User: The target is ubiquitin from Acidianus: MTKVILLGPLSQTFGFKEKEIQANTLFDIINAVDSGKHILIDGEKIRSGFIILIDGIDSRLYSNANIKQDSVISIIPVNHGG

The starting antibody Fv is: VH: EVQLVESGGGLVQPGGSLRLSCAASGFYTEYVVTHWVRQAPGKGLEWVASISIIDGSTSYADSVKGRFTISADTSKNTAYLQMNSLRAEDTAVYYCARSLVGGPYYPSPFQYWGQGTLVTVSS VL: DIQMTQSPSSLSASVGDRVTITCRASQSIGSYLAWYQQKPGKAPKLLIYSKDNLMSGVPSRFSGSRSGTDFTLTISSLQPEDFATYYCQQADSKSPTPTFGQGTKVEIK

Where does it sit?

Expert: It covers a hydrophobic strand surface on the target, including I51, L53 and I76, and the neighboring stretch from D55 to Y62. Heavy-chain CDR-H1 and CDR-H3 and light-chain CDR-L2 supply most contacts. Numbering runs sequentially along each chain. All structures and binding effects here are computed, not measured.

User: Heavy-chain T29 rests against target I51. What does T29I do?

Expert: Predicted binding is far weaker, and the model cannot place the antibody reliably. The site may be too tight for isoleucine, or may need threonine's hydroxyl.

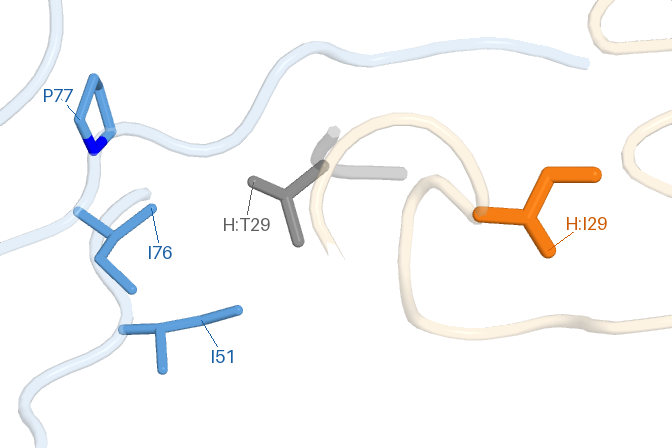
Heavy-chain T29I, overlaid on the earlier pose near target I51, I76 and P77, with the old side chain gray, the new orange and the target blue. Dashes in these pictures mark polar contacts in a single prediction; the text follows the consensus of the predictions, so the two can differ.

User: Light-chain L54 only grazes target S63. What about L54G?

Expert: This gives stronger predicted binding and becomes the best design so far. G54 hydrogen-bonds to target S63 through its backbone, although light-chain N53 loses its bond to target K68. Glycine probably lets the loop approach more closely.

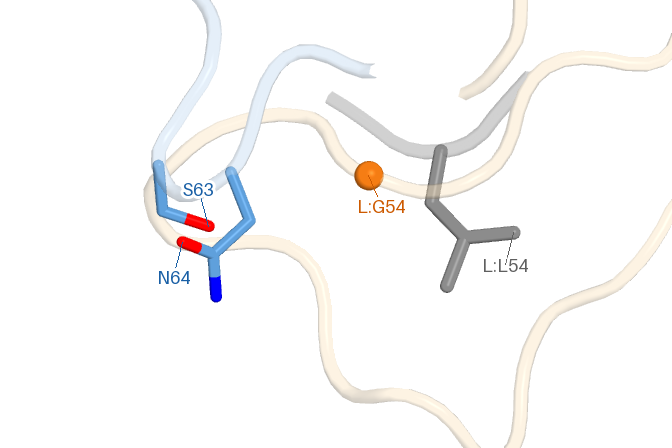
Light-chain L54G beside target S63 and N64.

User: Next is heavy-chain S108D, where the serine brushes target G56.

Expert: Predicted binding is about the same, so the serine stays. The aspartate finds no lasting partner, and nearby contacts shift to little net effect.

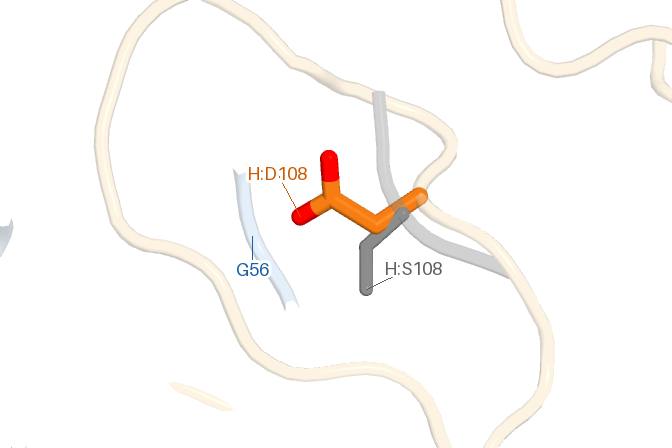
Heavy-chain S108D near target G56.

User: One trial combines heavy-chain Y28L, L100H and G102F with light-chain G54E. The backbones of Y28, G102 and G54 bond to target N79, S74 and S63 respectively, and L100 touches target L53.

Expert: The combination is predicted to bind more weakly. L28 keeps its bond, H100 adds target I51, and F102 spreads from target L53 to V72, but E54 loses the bonds to S63. That loss may outweigh the added packing, though no mutation is isolated.

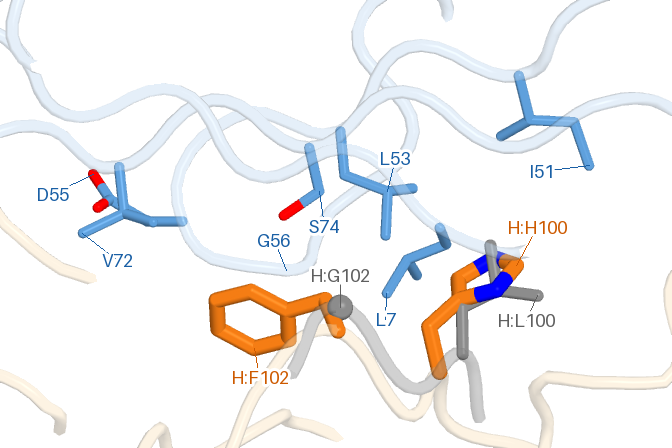
Heavy-chain G102F and L100H among target residues including I51, L53 and V72.

User: What about heavy-chain Y28N, T29I, P107T and Y112K? In order, the old residues bond to target N79, touch V78, skim G56 and bond to D58.

Expert: Predicted binding is much weaker, with no dependable pose. T29I does this alone, so little can be learned about the others.

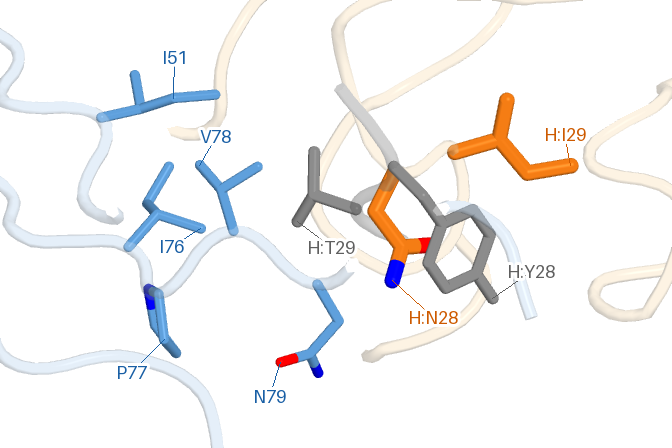
Heavy-chain Y28N and T29I near target I51, V78 and N79.

User: Heavy-chain V101 lightly contacts target L7, L53 and I76. And V101T?

Expert: It comes out weaker in predicted binding. Threonine keeps the same faint contacts, while heavy-chain Y106 loses a bond to target G56. A hydroxyl may be poorly suited to these greasy neighbors.

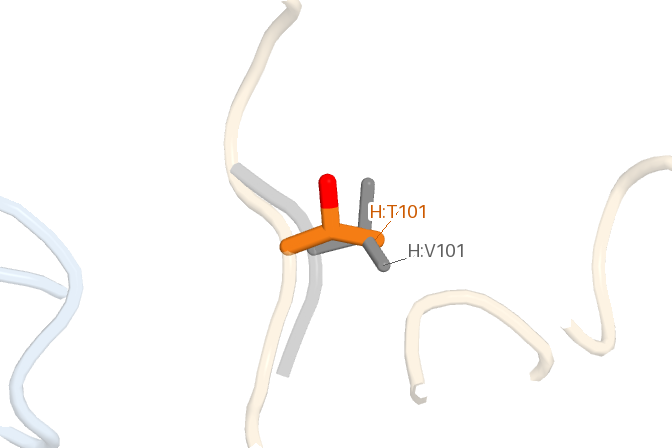
Heavy-chain V101T, with no target residue close enough to draw.

User: Heavy-chain Y106 lies against target D55, G56 and V72 and bonds to their backbones. What happens with Y106F?

Expert: Predicted binding hardly changes, and tyrosine is kept. Phenylalanine retains the packing without the hydrogen bonds, suggesting that the hydroxyl adds little.

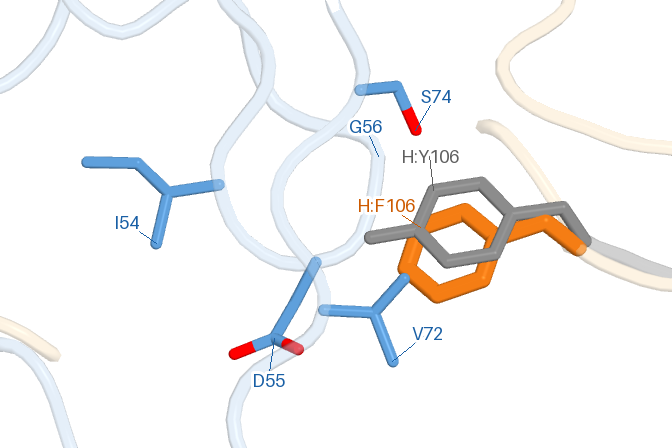
Heavy-chain Y106F beside target D55, G56 and V72.

User: Now heavy-chain I54R and V101T join light-chain G54L and P98I. I54 and P98 have no stable target contact, V101 skims the target's strands, and G54 bonds to target S63.

Expert: Together they give weaker predicted binding. Light-chain L54 loses the S63 bonds, and the other three hold no steady contact. Both V101T and leucine at light-chain 54 are unfavorable in single-mutation comparisons, which probably explains it.

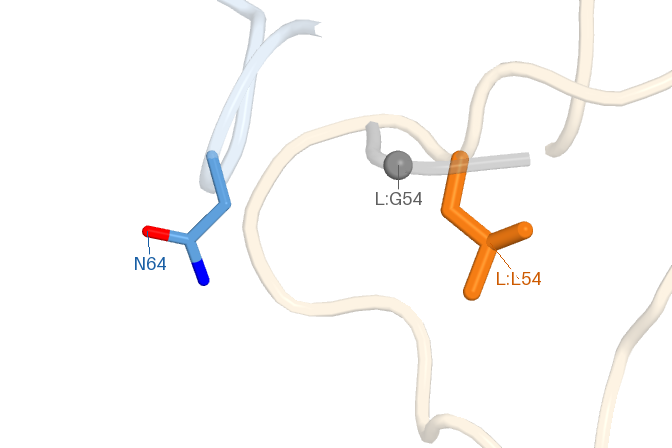
Light-chain G54L near target N64.

User: Light-chain M55 sits against target I57 and Y62. How does M55L fare?

Expert: Predicted binding is stronger, making this the best design so far. Leucine touches both and adds target L61, while light-chain G54 gains a backbone bond to target N64. Its compact, branched shape seems to fit this hydrophobic patch better.

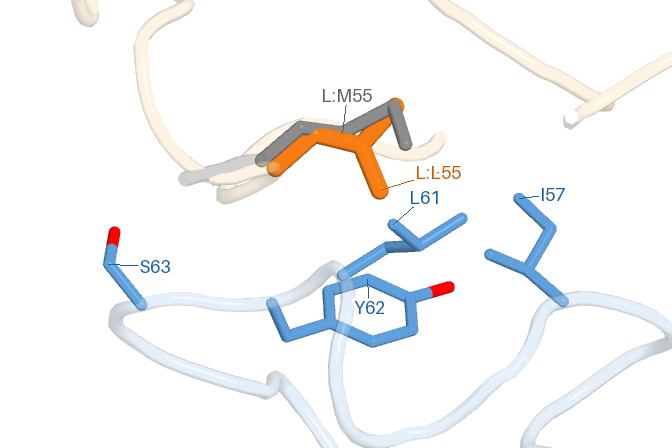
Light-chain M55L among target I57, L61, Y62 and S63.

User: Heavy-chain P109 also leans on target I57. What does P109A do?

Expert: Weaker binding is predicted. Alanine scarcely reaches I57, and heavy-chain S108 and Y112 lose packing against target G56 and L61. Proline likely both fills space and shapes the loop.

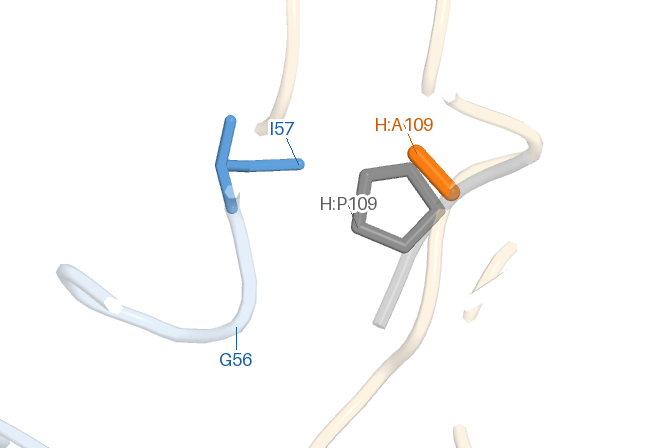
Heavy-chain P109A near target G56 and I57.

User: And heavy-chain Y112L? The tyrosine hydrogen-bonds to target D58 and lies against D58 and L61.

Expert: The prediction is weaker binding. Leucine holds neither contact, presumably because it lacks both the reach and a hydrogen-bond donor.

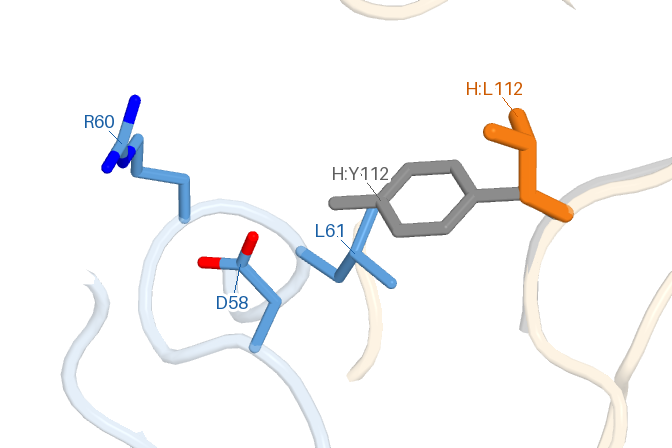
Heavy-chain Y112L near target D58, R60 and L61.

User: Consider heavy-chain Y28L, G102D and Y112N with light-chain Y49F. Y28, G102 and Y112 bond to target N79, S74 and D58 respectively, and Y49 touches target I57.

Expert: Predicted binding is far weaker, and no trustworthy pose emerges. Losing Y112 plausibly contributes, but the four effects cannot be separated.

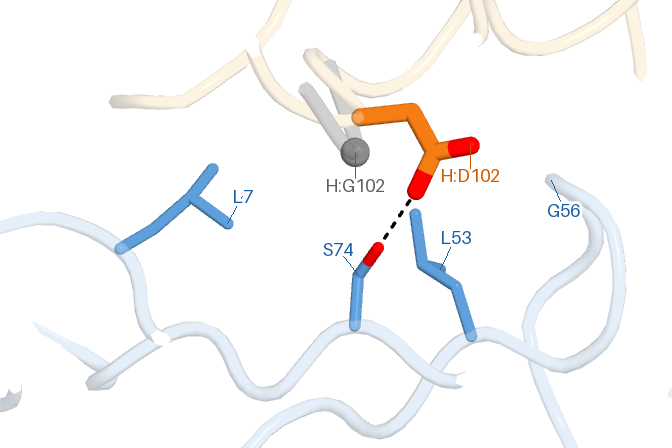
Heavy-chain G102D near target L7, L53, G56 and S74.

User: What about heavy-chain L100M and G102D with light-chain G54S and S56R? L100 contacts target L53 and D58. G102 bonds to target S74, G54 to S63 and N64, and S56 to L61 and S63.

Expert: This set is weaker in predicted binding. M100 trades target D58 for I51, and D102 bonds to S74 but brings a charge against hydrophobic L53. S54 loses the bond to target N64, and R56 the bond to S63. The thinner light-chain bonding may be part of the cost.

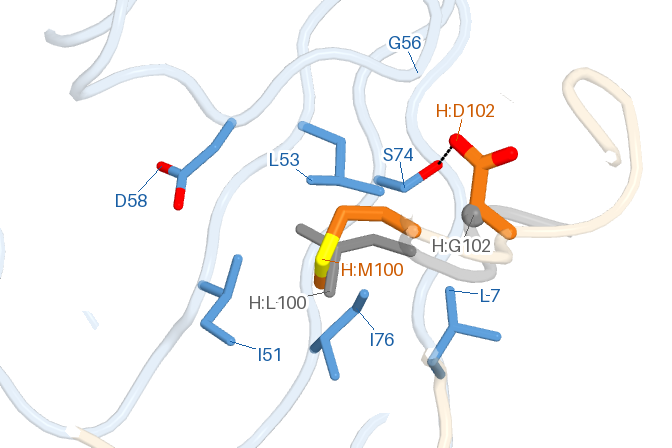
Heavy-chain G102D and L100M near target I51, L53, D58 and S74.

User: Next come heavy-chain F27A, Y28W and G102R with light-chain S56Y. F27 rests on target I51, while Y28 bonds to target N79, G102 to S74, and S56 to L61 and S63.

Expert: The modelled binding is much weaker. A27 no longer reaches target I51, and Y56 loses the S63 bond. W28 and R102 keep their backbone bonds and add packing. Removing the F27 ring is a plausible cause, though it is not tested alone.

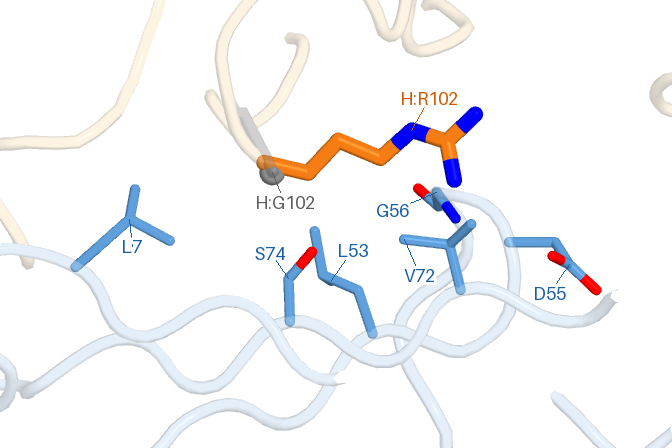
Heavy-chain G102R near target L53, D55, G56 and S74.

User: Take heavy-chain E30D, Y31F and Y106L with light-chain L55I. E30 grazes target N79, and Y31 bonds to G8 amid L7, I76 and P77. Y106 in this design bonds to target K3 and touches I5 and V72, and L55 contacts I57, L61 and Y62.

Expert: Predicted binding is weaker. D30 gains a bond to target N79 and L106 keeps V72, but F31 loses the G8 bond and I55 retains only Y62. Either loss could be responsible.

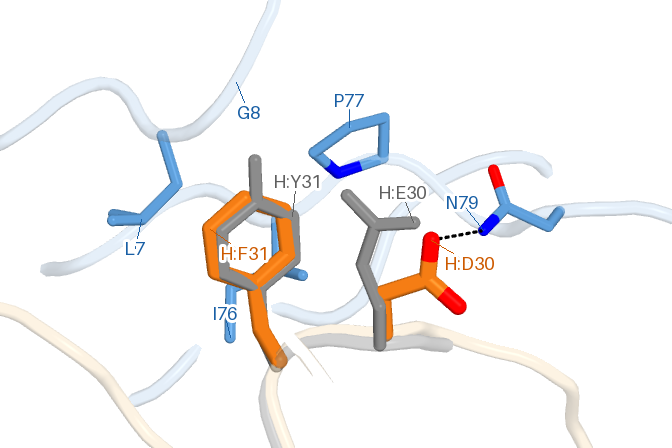
Heavy-chain Y31F and E30D near target G8, I76 and N79.

User: What if heavy-chain E30D and Y106L come with heavy-chain Q111N and light-chain N53S? Q111 bonds to the backbone of target G56 and D58 and touches I57 and L61. N53 has no lasting contact.

Expert: Binding is predicted to be stronger, and all four enter the best design so far. D30 bonds to target N79, L106 touches V72, N111 keeps both bonds and L61, and S53 brushes Y62 and N64. The new bond may help, but no mutation can take sole credit. The contrast also casts suspicion on Y31F or L55I in the previous trial.

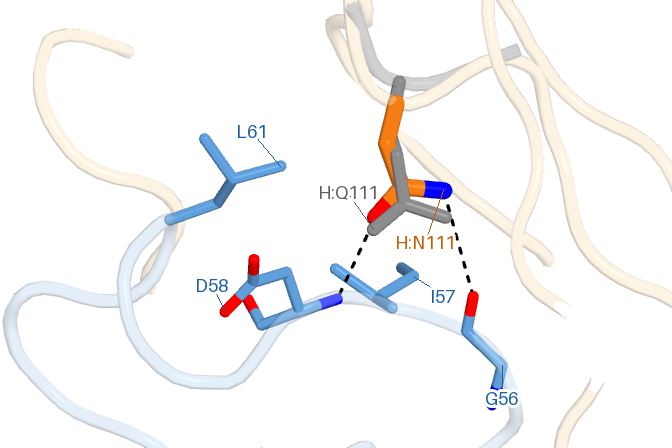
Heavy-chain Q111N beside target G56, I57, D58 and L61.

User: And heavy-chain G26D, L106A, P109I and Y112H? In order, the old residues skim target R60, touch V72, touch I57, and bond to D58 while contacting L61.

Expert: These yield weaker predicted binding. D26 gains a backbone bond to target G81 and I109 contacts G56 and I57, but A106 loses V72, and H112 keeps D58 without L61. Heavy-chain T29 also loses target I51 and P77. The lost packing may outweigh the gains.

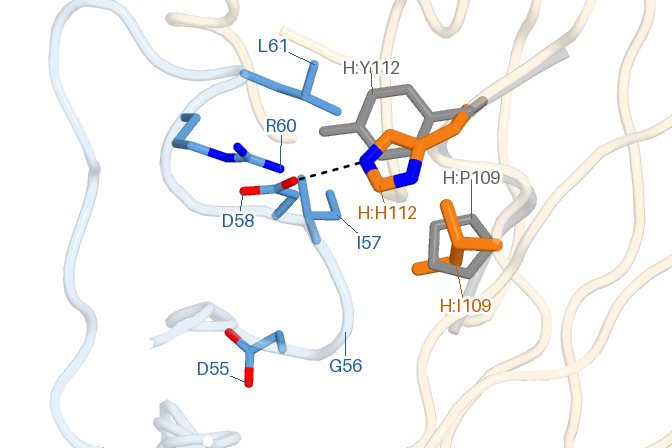
Heavy-chain Y112H and P109I near target G56, I57, D58 and L61.

User: Which design is best overall?

Expert: It carries heavy-chain E30D, Y106L and Q111N with light-chain N53S, L54G and M55L. Its predicted binding is far stronger than the start's, with a confidently modelled interface.

Its sequence is: VH: EVQLVESGGGLVQPGGSLRLSCAASGFYTDYVVTHWVRQAPGKGLEWVASISIIDGSTSYADSVKGRFTISADTSKNTAYLQMNSLRAEDTAVYYCARSLVGGPYLPSPFNYWGQGTLVTVSS VL: DIQMTQSPSSLSASVGDRVTITCRASQSIGSYLAWYQQKPGKAPKLLIYSKDSGLSGVPSRFSGSRSGTDFTLTISSLQPEDFATYYCQQADSKSPTPTFGQGTKVEIK

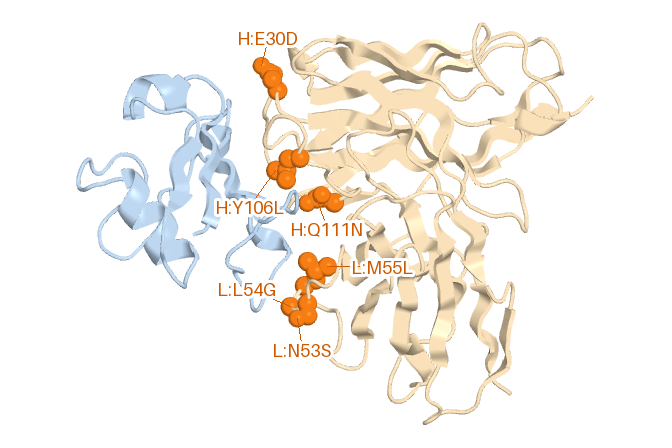
The final complex, with the target pale blue, the binder pale orange and side chains that differ from the start as orange spheres.

User: What does this target want from a binder?

Expert: The predictions favor close hydrophobic packing edged by hydrogen bonds to the target's backbone. Over the target's strands, heavy-chain F27 and T29 cover I51, L100 covers L53, and a leucine or aromatic ring at 106 covers V72. Heavy-chain Y31 and D30 bond to target G8 and N79, though these preferences rest on combined mutations.

Around target D58, I57 and L61, the predictions favor heavy-chain P109, an amide at 111, tyrosine at 112 and light-chain L55. Light-chain G54 and S56 keep that loop bonded to the target's L61 to N64 stretch.

They disfavor isoleucine at heavy-chain 29, threonine at 101, alanine at 109, leucine at 112 and bulk at light-chain 54. Replacing heavy-chain G102 can add contacts, but every combination that does so has weaker predicted binding.